The target was a bacterial UPF0033 domain-containing protein.

Target sequence: MKADAILDTLGLYCPMPIVKTAKKIKDLKIGQVLEVISDDEGIKEDMPAWCKRTGNEFLRIEEGEGEYRVYVRKSK

Starting antibody Fv, numbered sequentially along each chain: VH: QVQLVQSGAEVKKPGASVKVSCKAFGYTFTKYLLHWVRQAPGQGLEWVGWIIPANGLTNYAQKFQGRVTMTRDTSISTAYMELSRLRSDDTAVYYCARNGGRFGAIGIWGQGTMVTVSS VL: DIQMTQSPSSVSASVGDRVTIACRASESTGLPVNWYQQRPGKAPQLLIYADSKLQSGVPSRFSGSGSGTDFTLTINSLQPEDFATYYCQQFGDESVTFGGGTKLEIK

A model of the two together, with the target as the first chain:
């Protein structure tokens, strides 16, 4: 899936992938897609929950080889 | 079970430094963010900074930039906070505290270390 | 830095009363707000996390709510052991800020 920006959070654990996502998404325009790379299994629950709380759109998560690529659209 | 045990009380003169230790028990030390939080007598909680034990990265509150150093020794599951150029308004209880819940919640607190700075 | 404005700074109430404590963030935090109870002479303890979820062992008379920049902690049917100071906390911009605290005194 194509993204307008990429955020690498490998080696970071809760809550840092979400903290860094919240900071990074402020730099995007409404409608743009952020790809978040993580090796924290907790992101599978935390990112959808964060999107629901903030009104941003959780698009999908792709996983393989102990890594997760999470796609979020800035909606607010 | 899961706990954080801190070094004992310290009495220091203005201008000195103090180094407080925090030993972790009952969990994988490198998997969780660790905070330092202080509380002056009769005052509220003040965040000093955090350290990522796995890699040693830190973030300090602006007020403490240049005076605080947070380190860890992963071989003994111990974190340290050193505060230099002490002044009387640094008198406080210093807590180490582990991120223990989702979304930045700080769930496990050490017992606190009283640091008294007096002439 | 995100500022957390907590009110009131103190409150005096009777056993059985309902007490509400408010926190306002200077901007949206991104991450949920957490609440802590601190009894005199003790370390703080996590009370409410993720805006509204009770930490294990916390009585159901405690509740949290809020969204955006406005958050509340409510204690229904106040008990004598609830005499403590309460703090809200946010984790935004990779830094942590606590509210100034609310000291709850039992009449």
């Amino acid at each position: 899936m194509k993204a307008d920006a990429i955020l690498d959070t490998l080696g970071l654990y809760c809550p840092m992938p979400i903290v860094k996502t919240a900071k990074k998404i402020k730099d995007l325009k409404i409608g743009q897609v952020l790809e978040v790379i993580s090796d924290d299994e907790g992101i599978k629950e935390d990112m959808p929950a964060w999107c629901k709380r903030t009104g941003n759109e959780f698009l999908r998560i792709e996983e393989g080889e102990g890594e997760y690529r999470v796609y979020v659209r800035k909606s607010k | 079970q899961v706990q954080l045990v801190q070094s004992g009380a310290e009495v220091k003169k203005p201008g000195a430094s103090v180094k407080v230790s925090c030993k972790a028990f009952g969990y994988t030390f490198t998997k969780y963010l660790l905070h330092w939080v202080r509380q002056a007598p009769g005052q509220g909680l003040e965040w000093v900074g955090w350290i990522i034990p796995a890699n040693g990265l830190t973030n300090y509150a602006q007020k403490f930039q240049g005076r605080v150093t947070m380190t860890r020794d992963t071989s003994i599951s111990t974190a340290y906070m050193e505060l230099s150029r002490l002044r009387s308004d640094d008198t406080a209880v210093y807590y180490c505290a582990r991120n223990g819940g989702r979304f930045g919640a700080i769930g496990i607190w050490g017992q606190g270390t009283m640091v008294t700075v007096s002439s | 830095d995100i500022q957390m404005t907590q009110s009131p700074s103190s409150v005096s109430a009777s056993v059985g009363d309902r007490v509400t404590i408010a926190c306002r963030a200077s901007e949206s935090t991104g991450l949920p707000v957490n609440w802590y109870q601190q009894r005199p002479g003790k370390a703080p303890q996590l009370l409410i996390y993720a805006d509204s979820k009770l930490q294990s062992g916390v009585p159901s008379r405690f509740s949290g709510s809020g969204s955006g920049t406005d958050f509340t902690l409510t204690i229904n049917s106040l008990q004598p052991e609830d005499f403590a100071t309460y703090y809200c906390q946010q984790f935004g911009d990779e830094s942590v800020t606590f509210g100034g605290g609310t000291k709850l005194e039992i009449k």

Every structure and binding effect described here was predicted by computation, and none was measured.

## Candidate 1

The variant with heavy-chain H:Arg102Ser and light-chain L:Asp51Thr was predicted to bind about as well as the start, which remained the running best. In CDR-H3, serine replaced arginine's salt bridges to target Glu45 and Asp46 with a hydrogen bond to Asp46. In CDR-L2, threonine gave up the salt bridge to target Arg53. New contacts elsewhere, with target Gly11, Leu12 and Met16, may have offset these losses.

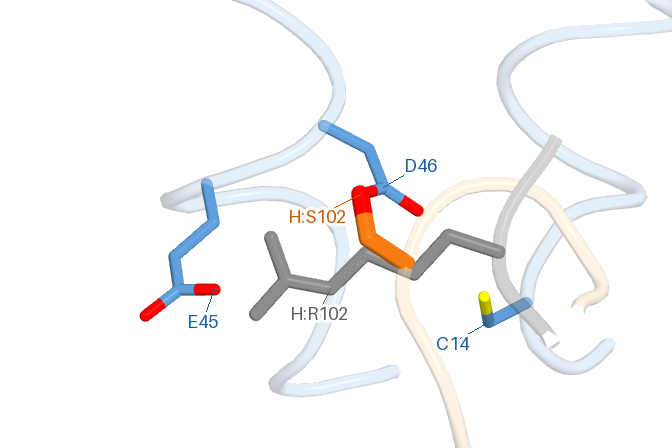
H:Arg102Ser is shown with the old side chain gray, the new one orange, and target Cys14, Glu45 and Asp46 blue. Dashes in these pictures mark polar contacts in a single prediction; the text counts only contacts that most of the models share.

## Candidate 2

Carrying H:Asn99Trp and L:Pro32Ile, the antibody was predicted to be a weaker binder than the running best. The CDR-H3 tryptophan kept asparagine's contact with target Pro15 and added Cys14, while the CDR-L1 isoleucine lay against target Arg53 as proline had. These contacts did not explain the decline, and neither change was kept.

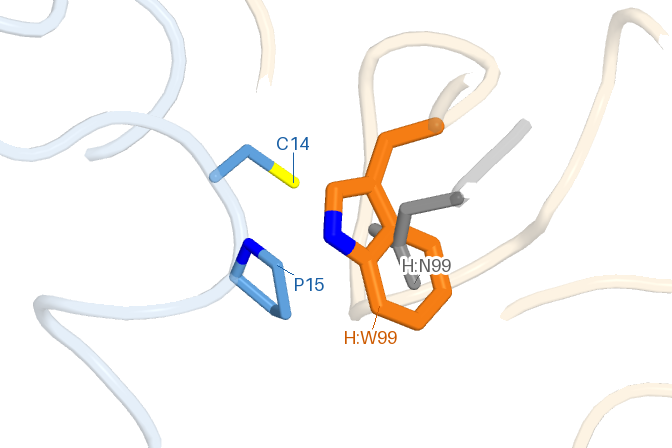
H:Asn99Trp is shown beside target Cys14 and Pro15.

## Candidate 3

Together, L:Gly30Tyr and L:Glu94Trp were computed to be neutral for binding and were set aside. Tyrosine reached target Ala22 and Lys23 but lost glycine's backbone hydrogen bond to Arg53. In CDR-L3, tryptophan lay against target Leu12, Met16 and Lys20, without glutamate's salt bridge to Lys20. Added aromatic packing may have roughly balanced the lost polar contacts.

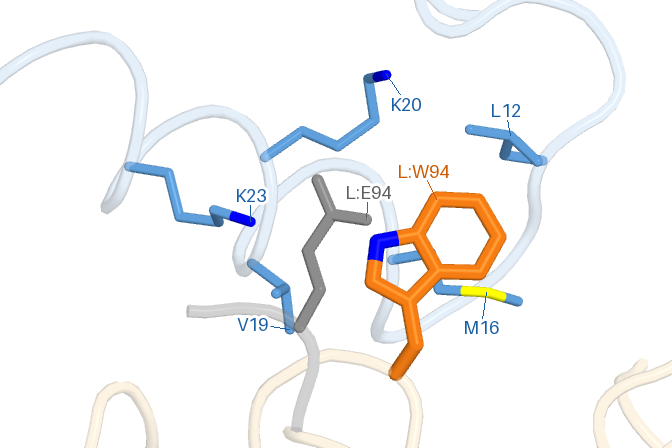
L:Glu94Trp is shown with target Leu12, Met16, Val19, Lys20 and Lys23.

## Candidate 4

With L:Glu94Asp in place, the target was predicted to be engaged about as well as by the running best, which stood. Glutamate had rested on target Met16, Val19 and Lys20 and paired with that lysine's charge. The shorter aspartate paired with target Lys23 instead, suggesting that this helix offered an acid alternative partners.

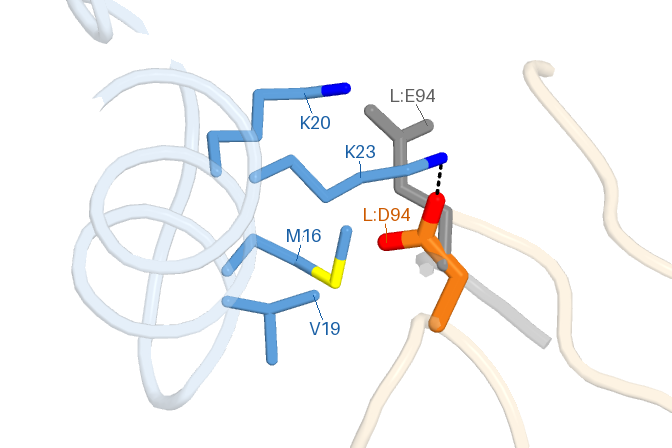
L:Glu94Asp is shown with target Met16, Val19, Lys20 and Lys23.

## Candidate 5

The variant combining L:Gly30Lys and L:Glu94Asp bound about equally in the prediction and was not kept. Lysine retained the backbone hydrogen bond to target Trp50, lost the one to Arg53, and brought a like charge near Lys26. Aspartate touched target Met16 without forming a salt bridge. The contacts looked poorer and did not explain the tie.

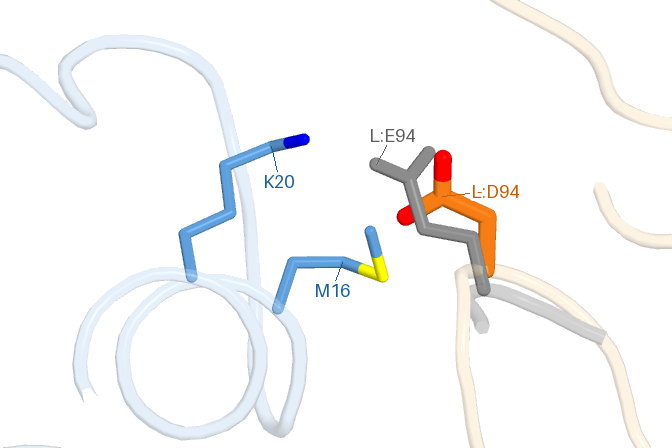
L:Glu94Asp is shown near target Met16 and Lys20, with the old binder laid onto the new pose.

## Candidate 6

Carrying H:Arg102Pro and L:Glu94Asp, the antibody was expected to bind much like the running best, which stayed in place. Proline gave up arginine's salt bridges and only grazed target Cys14 and Asp46, while aspartate paired with target Lys20 and Lys23. As in candidate 1, H:Ile52 met target Leu12, H:Asn55 bonded to the backbone of target Gly11, and L:Phe91 reached target Met16, possibly in compensation.

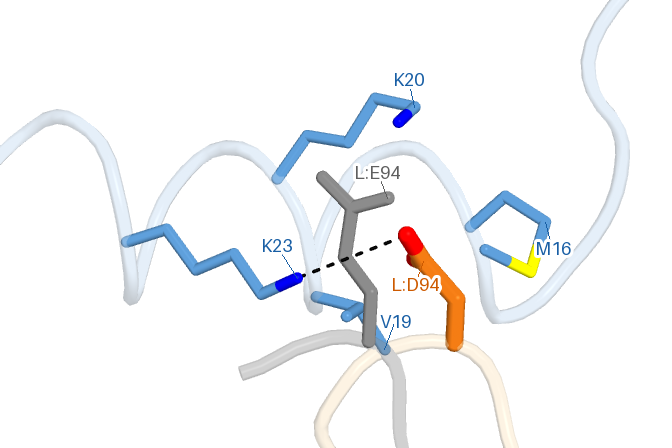
L:Glu94Asp is shown among target Met16, Val19, Lys20 and Lys23.

## Candidate 7

H:Ile52Leu with L:Pro32Arg was predicted to be strongly unfavorable for binding and was dropped. Previously, the CDR-H2 isoleucine had brushed target Leu12 and the proline had rested on target Arg53. The variant could not be placed reliably on the target, so it offered no contacts to interpret. Repulsion between the new arginine and target Arg53 was plausible, but neither change was tested alone.

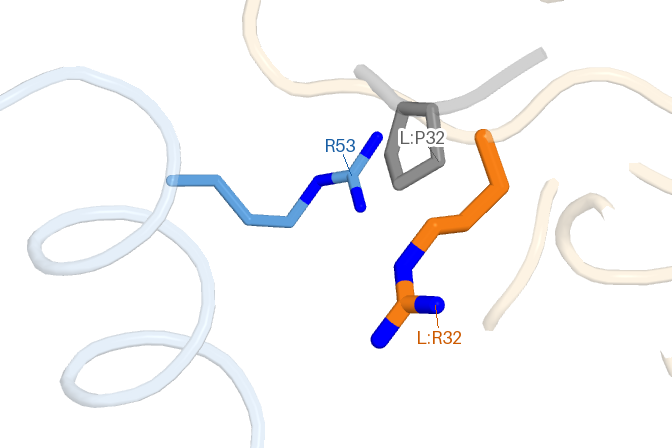
L:Pro32Arg is shown with target Arg53.

## Candidate 8

With H:Asn99Leu in place, modelled binding roughly matched the running best, and the change was not adopted. Packing at this position moved from target Pro15 to Cys14, and the contacts with target Gly11, Leu12 and Met16 appeared again elsewhere. The site seemed to tolerate a nonpolar side chain of about asparagine's size.

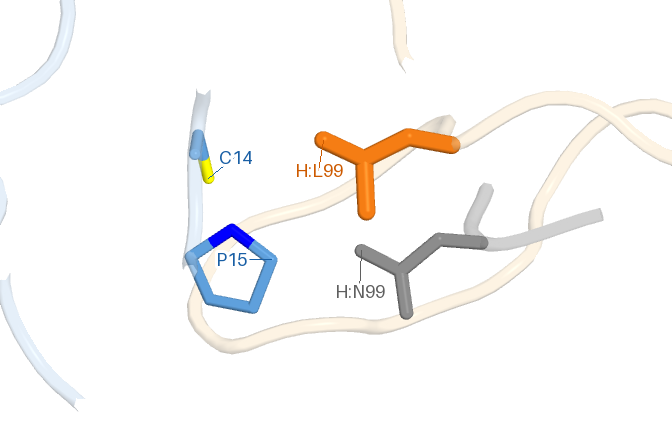
H:Asn99Leu is shown beside target Cys14 and Pro15.

## Candidate 9

The variant with H:Leu33Met and L:Thr29Asp was predicted to bind better and became the running best. In CDR-H1, leucine had only skimmed target Pro15 and Met16, whereas the longer, flexible methionine settled against Tyr13 and Met16. In CDR-L1, threonine's faint contact with target Arg53 gave way to a backbone hydrogen bond with target Trp50.

Either change could have supplied the gain. The extra contacts with target Gly11, Leu12 and Met16 also returned, but having accompanied earlier ties, they were unlikely to be the whole explanation.

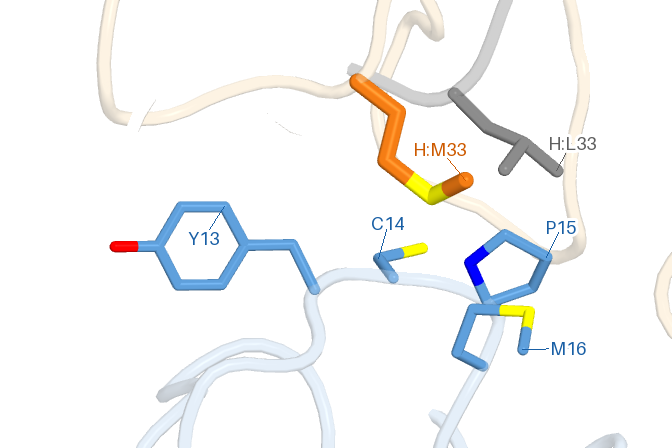
H:Leu33Met is shown with target Tyr13, Cys14, Pro15 and Met16.

## Candidate 10

Carrying H:Lys31Leu and L:Leu31Tyr, the antibody was computed to be about as strong a binder as the running best, so neither change was retained. H:Leu31 stayed at the fringe of target Tyr13, like the lysine before it. L:Tyr31 turned light contacts with target Val19 and Ala22 into firmer packing. Elsewhere, gains at target Glu45 and Asp46 came with losses at Arg53 and Lys20, perhaps an even exchange.

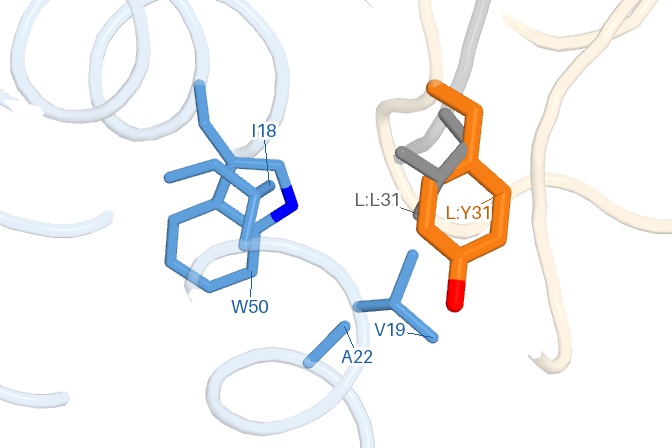
L:Leu31Tyr is shown with target Ile18, Val19, Ala22 and Trp50.

## Candidate 11

L:Phe91Val was unfavorable for predicted binding and was rejected. The CDR-L3 phenylalanine had spanned target Pro15 and Met16, but valine reached only Pro15, and L:Glu94 lost its packing against target Lys20. Because this change came alone, the cost belonged to this position. The small, branched side chain probably covered the nonpolar patch less well than the ring.

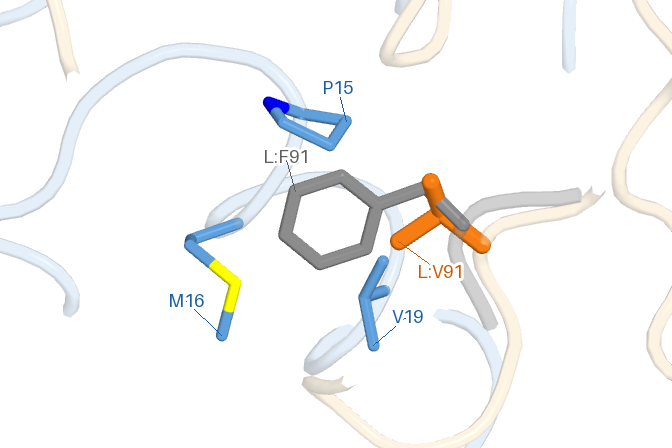
L:Phe91Val is shown with target Pro15, Met16 and Val19.

## Candidate 12

With H:Phe103Tyr and L:Asp29Glu in place, the target was predicted to be engaged worse than by the running best, and both were discarded. The CDR-H3 phenylalanine had nestled among target Ile18, Asp46, Ala49 and Trp50, and tyrosine traded that packing for a hydrogen bond to Glu45. The new glutamate kept the backbone bond to target Trp50 and added a salt bridge to Lys26. A hydroxyl ill suited to a largely nonpolar site seemed the likelier cause, although it was not isolated.

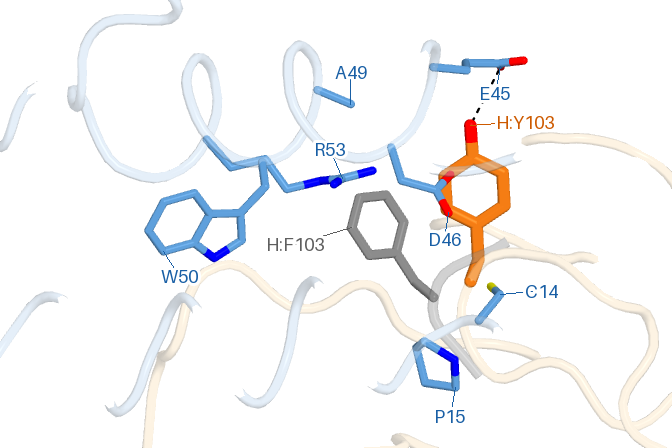
H:Phe103Tyr is shown with target Cys14, Pro15, Glu45, Asp46, Ala49, Trp50 and Arg53.

## Candidate 13

The H:Arg102Pro variant was predicted to bind the target better and became the running best. Proline surrendered arginine's salt bridge to target Glu45 and scarcely reached Asp46. Its neighbor H:Phe103, however, gained a backbone hydrogen bond to target Asp46 and packing against Arg53. L:Leu31 also closed on target Ile18, while L:Glu94 lost contacts with target Met16 and Lys23.

Proline restricts the backbone and may have held CDR-H3 in a shape that seated H:Phe103 better. Any such benefit depended on context, since the same change had only tied in candidate 6, alongside L:Glu94Asp and without H:Met33 or L:Asp29.

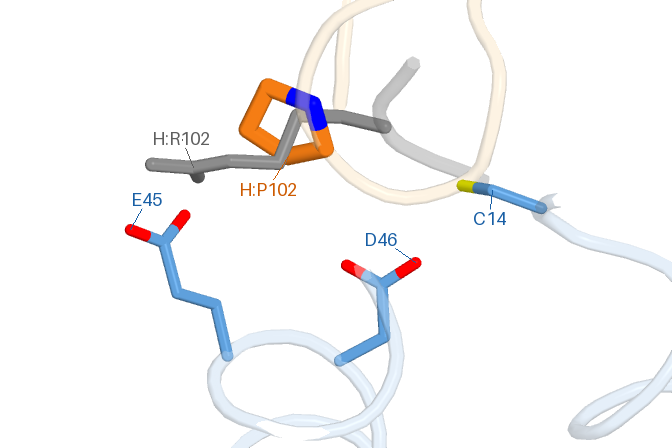
H:Arg102Pro is shown with target Cys14, Glu45 and Asp46.

## Candidate 14

Carrying H:Ile52Val and L:Pro32Asp, the antibody was expected to be a far weaker binder than the running best and went no further. Isoleucine had lain against target Leu12 and Tyr13, but the shorter valine only brushed Gly11 and Leu12. H:Thr30 and H:Met33 lost their hold on target Tyr13, and H:Phe103 lost its bond to target Asp46. Aspartate replaced proline's packing against target Arg53 with a salt bridge, which did not rescue the pair. Looser heavy-chain packing, a less rigid CDR-L1, or both could have been responsible.

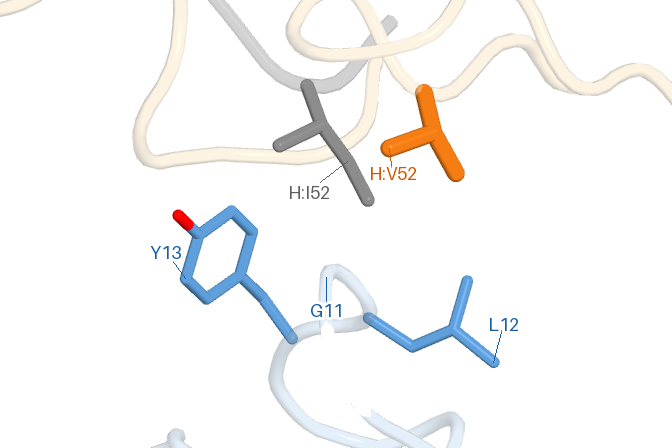
H:Ile52Val is shown with target Gly11, Leu12 and Tyr13.

## Candidate 15

H:Tyr32Asn with H:Leu57Ile was computed to be favorable for binding, and the pair entered the running best. In CDR-H1, asparagine made only marginal contact with target Tyr13, as tyrosine had. In CDR-H2, isoleucine fitted against target Gly11 and Leu12, which leucine had merely grazed. Branching nearer the backbone may have suited this target loop, though the contributions of the two changes were not separated.

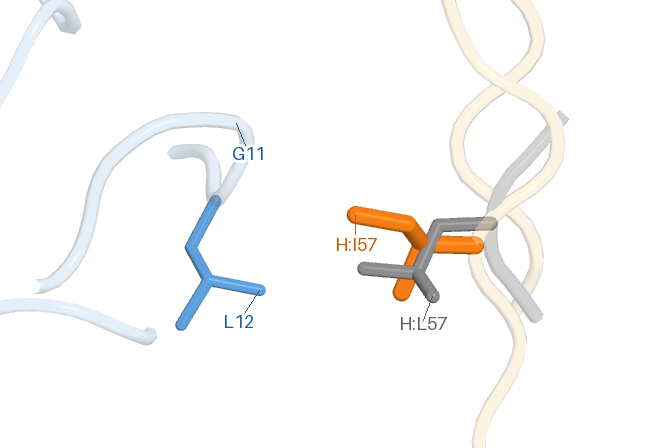
H:Leu57Ile is shown beside target Gly11 and Leu12.

## Candidate 16

With H:Met33Arg and H:Asn99Leu in place, predicted engagement was far worse than for the running best, and the pair was dropped. Methionine had contacted target Tyr13 and Met16, and asparagine had hydrogen-bonded to the backbone of target Cys14. No dependable arrangement of the new complex emerged. Since H:Asn99Leu had been neutral in candidate 8, suspicion fell on placing charged arginine against a nonpolar surface. That earlier test used a different background, however, so losing asparagine's bond could also have mattered.

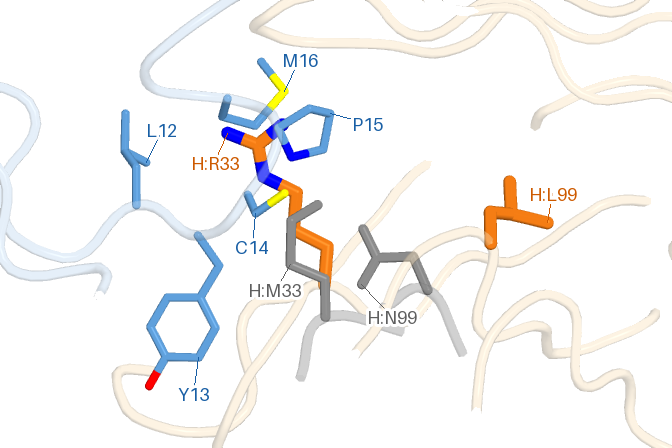
H:Met33Arg and H:Asn99Leu are shown near target Leu12 through Met16, with the variant laid onto the earlier design's pose.

## Candidate 17

The variant with H:Asn32Phe and L:Phe91Ile was predicted to bind far worse and was not kept. H:Phe32 remained at the edge of target Tyr13, like asparagine. L:Ile91 kept the contact with target Pro15 and added Val19, while L:Leu31 lost its packing against target Ile18. These modest shifts did not account for so large a fall, although the direction agreed with candidate 11, which had removed the same ring.

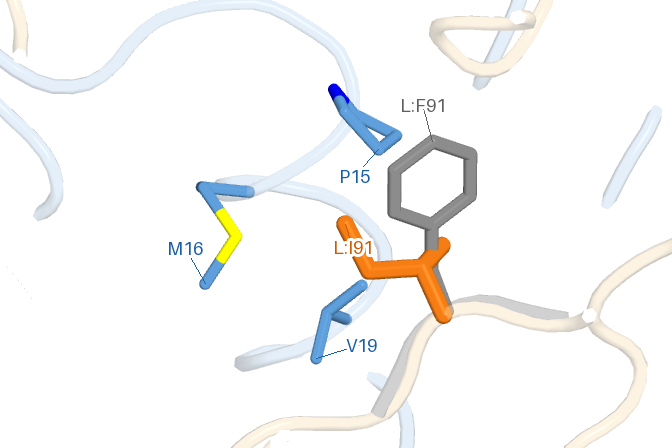
L:Phe91Ile is shown with target Pro15, Met16 and Val19.

## The final design

Candidate 15 was the overall best, with a confidently modelled interface and far better predicted binding than the start. It carried H:Tyr32Asn, H:Leu33Met, H:Leu57Ile, H:Arg102Pro and L:Thr29Asp.

Final sequence: VH: QVQLVQSGAEVKKPGASVKVSCKAFGYTFTKNMLHWVRQAPGQGLEWVGWIIPANGITNYAQKFQGRVTMTRDTSISTAYMELSRLRSDDTAVYYCARNGGPFGAIGIWGQGTMVTVSS VL: DIQMTQSPSSVSASVGDRVTIACRASESDGLPVNWYQQRPGKAPQLLIYADSKLQSGVPSRFSGSGSGTDFTLTINSLQPEDFATYYCQQFGDESVTFGGGTKLEIK

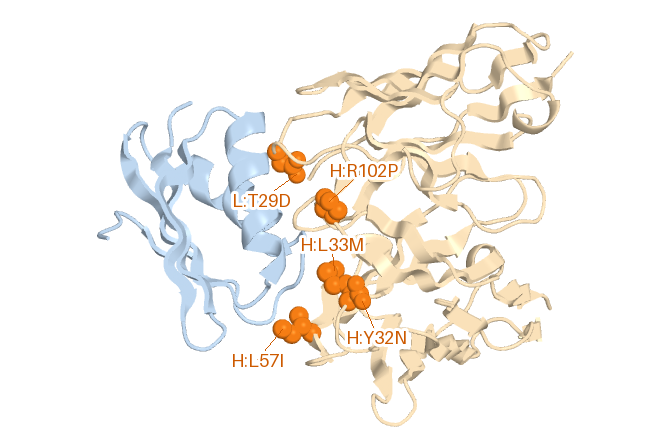
The whole final complex is shown with the target pale blue, the binder pale orange, and side chains that differ from the start as orange spheres.

## What the predictions favored

The predictions favored close nonpolar packing from target Gly11 to Met16, supplied by H:Met33, H:Trp50, H:Ile52, H:Ile57 and L:Phe91, with hydrogen bonds from H:Thr30, H:Asn55 and H:Asn99. On the target's helices, they favored H:Phe103 among Ile18, Ala49 and Trp50, with L:Leu31 against Ile18 and Val19. The backbone of L:Asp29 through L:Leu31 bonded to target Trp50 and Arg53. The firmest evidence, from single changes, supported the aromatic ring of L:Phe91 and, in the later background, H:Pro102.

Acidic L:Glu27, L:Asp51 and L:Asp93 met the target's lysines and Arg53, but salt bridges were a poor guide to predicted binding, and every candidate replacing L:Glu94 tied. The predictions argued against shrinking L:Phe91 and, less certainly because the changes were paired, against putting a charge in place of H:Met33, adding a hydroxyl to H:Phe103, or replacing H:Asn99 with tryptophan. They also favored leaving H:Ile52 and L:Pro32 alone, since every candidate that altered either fared worse, though neither was changed in isolation.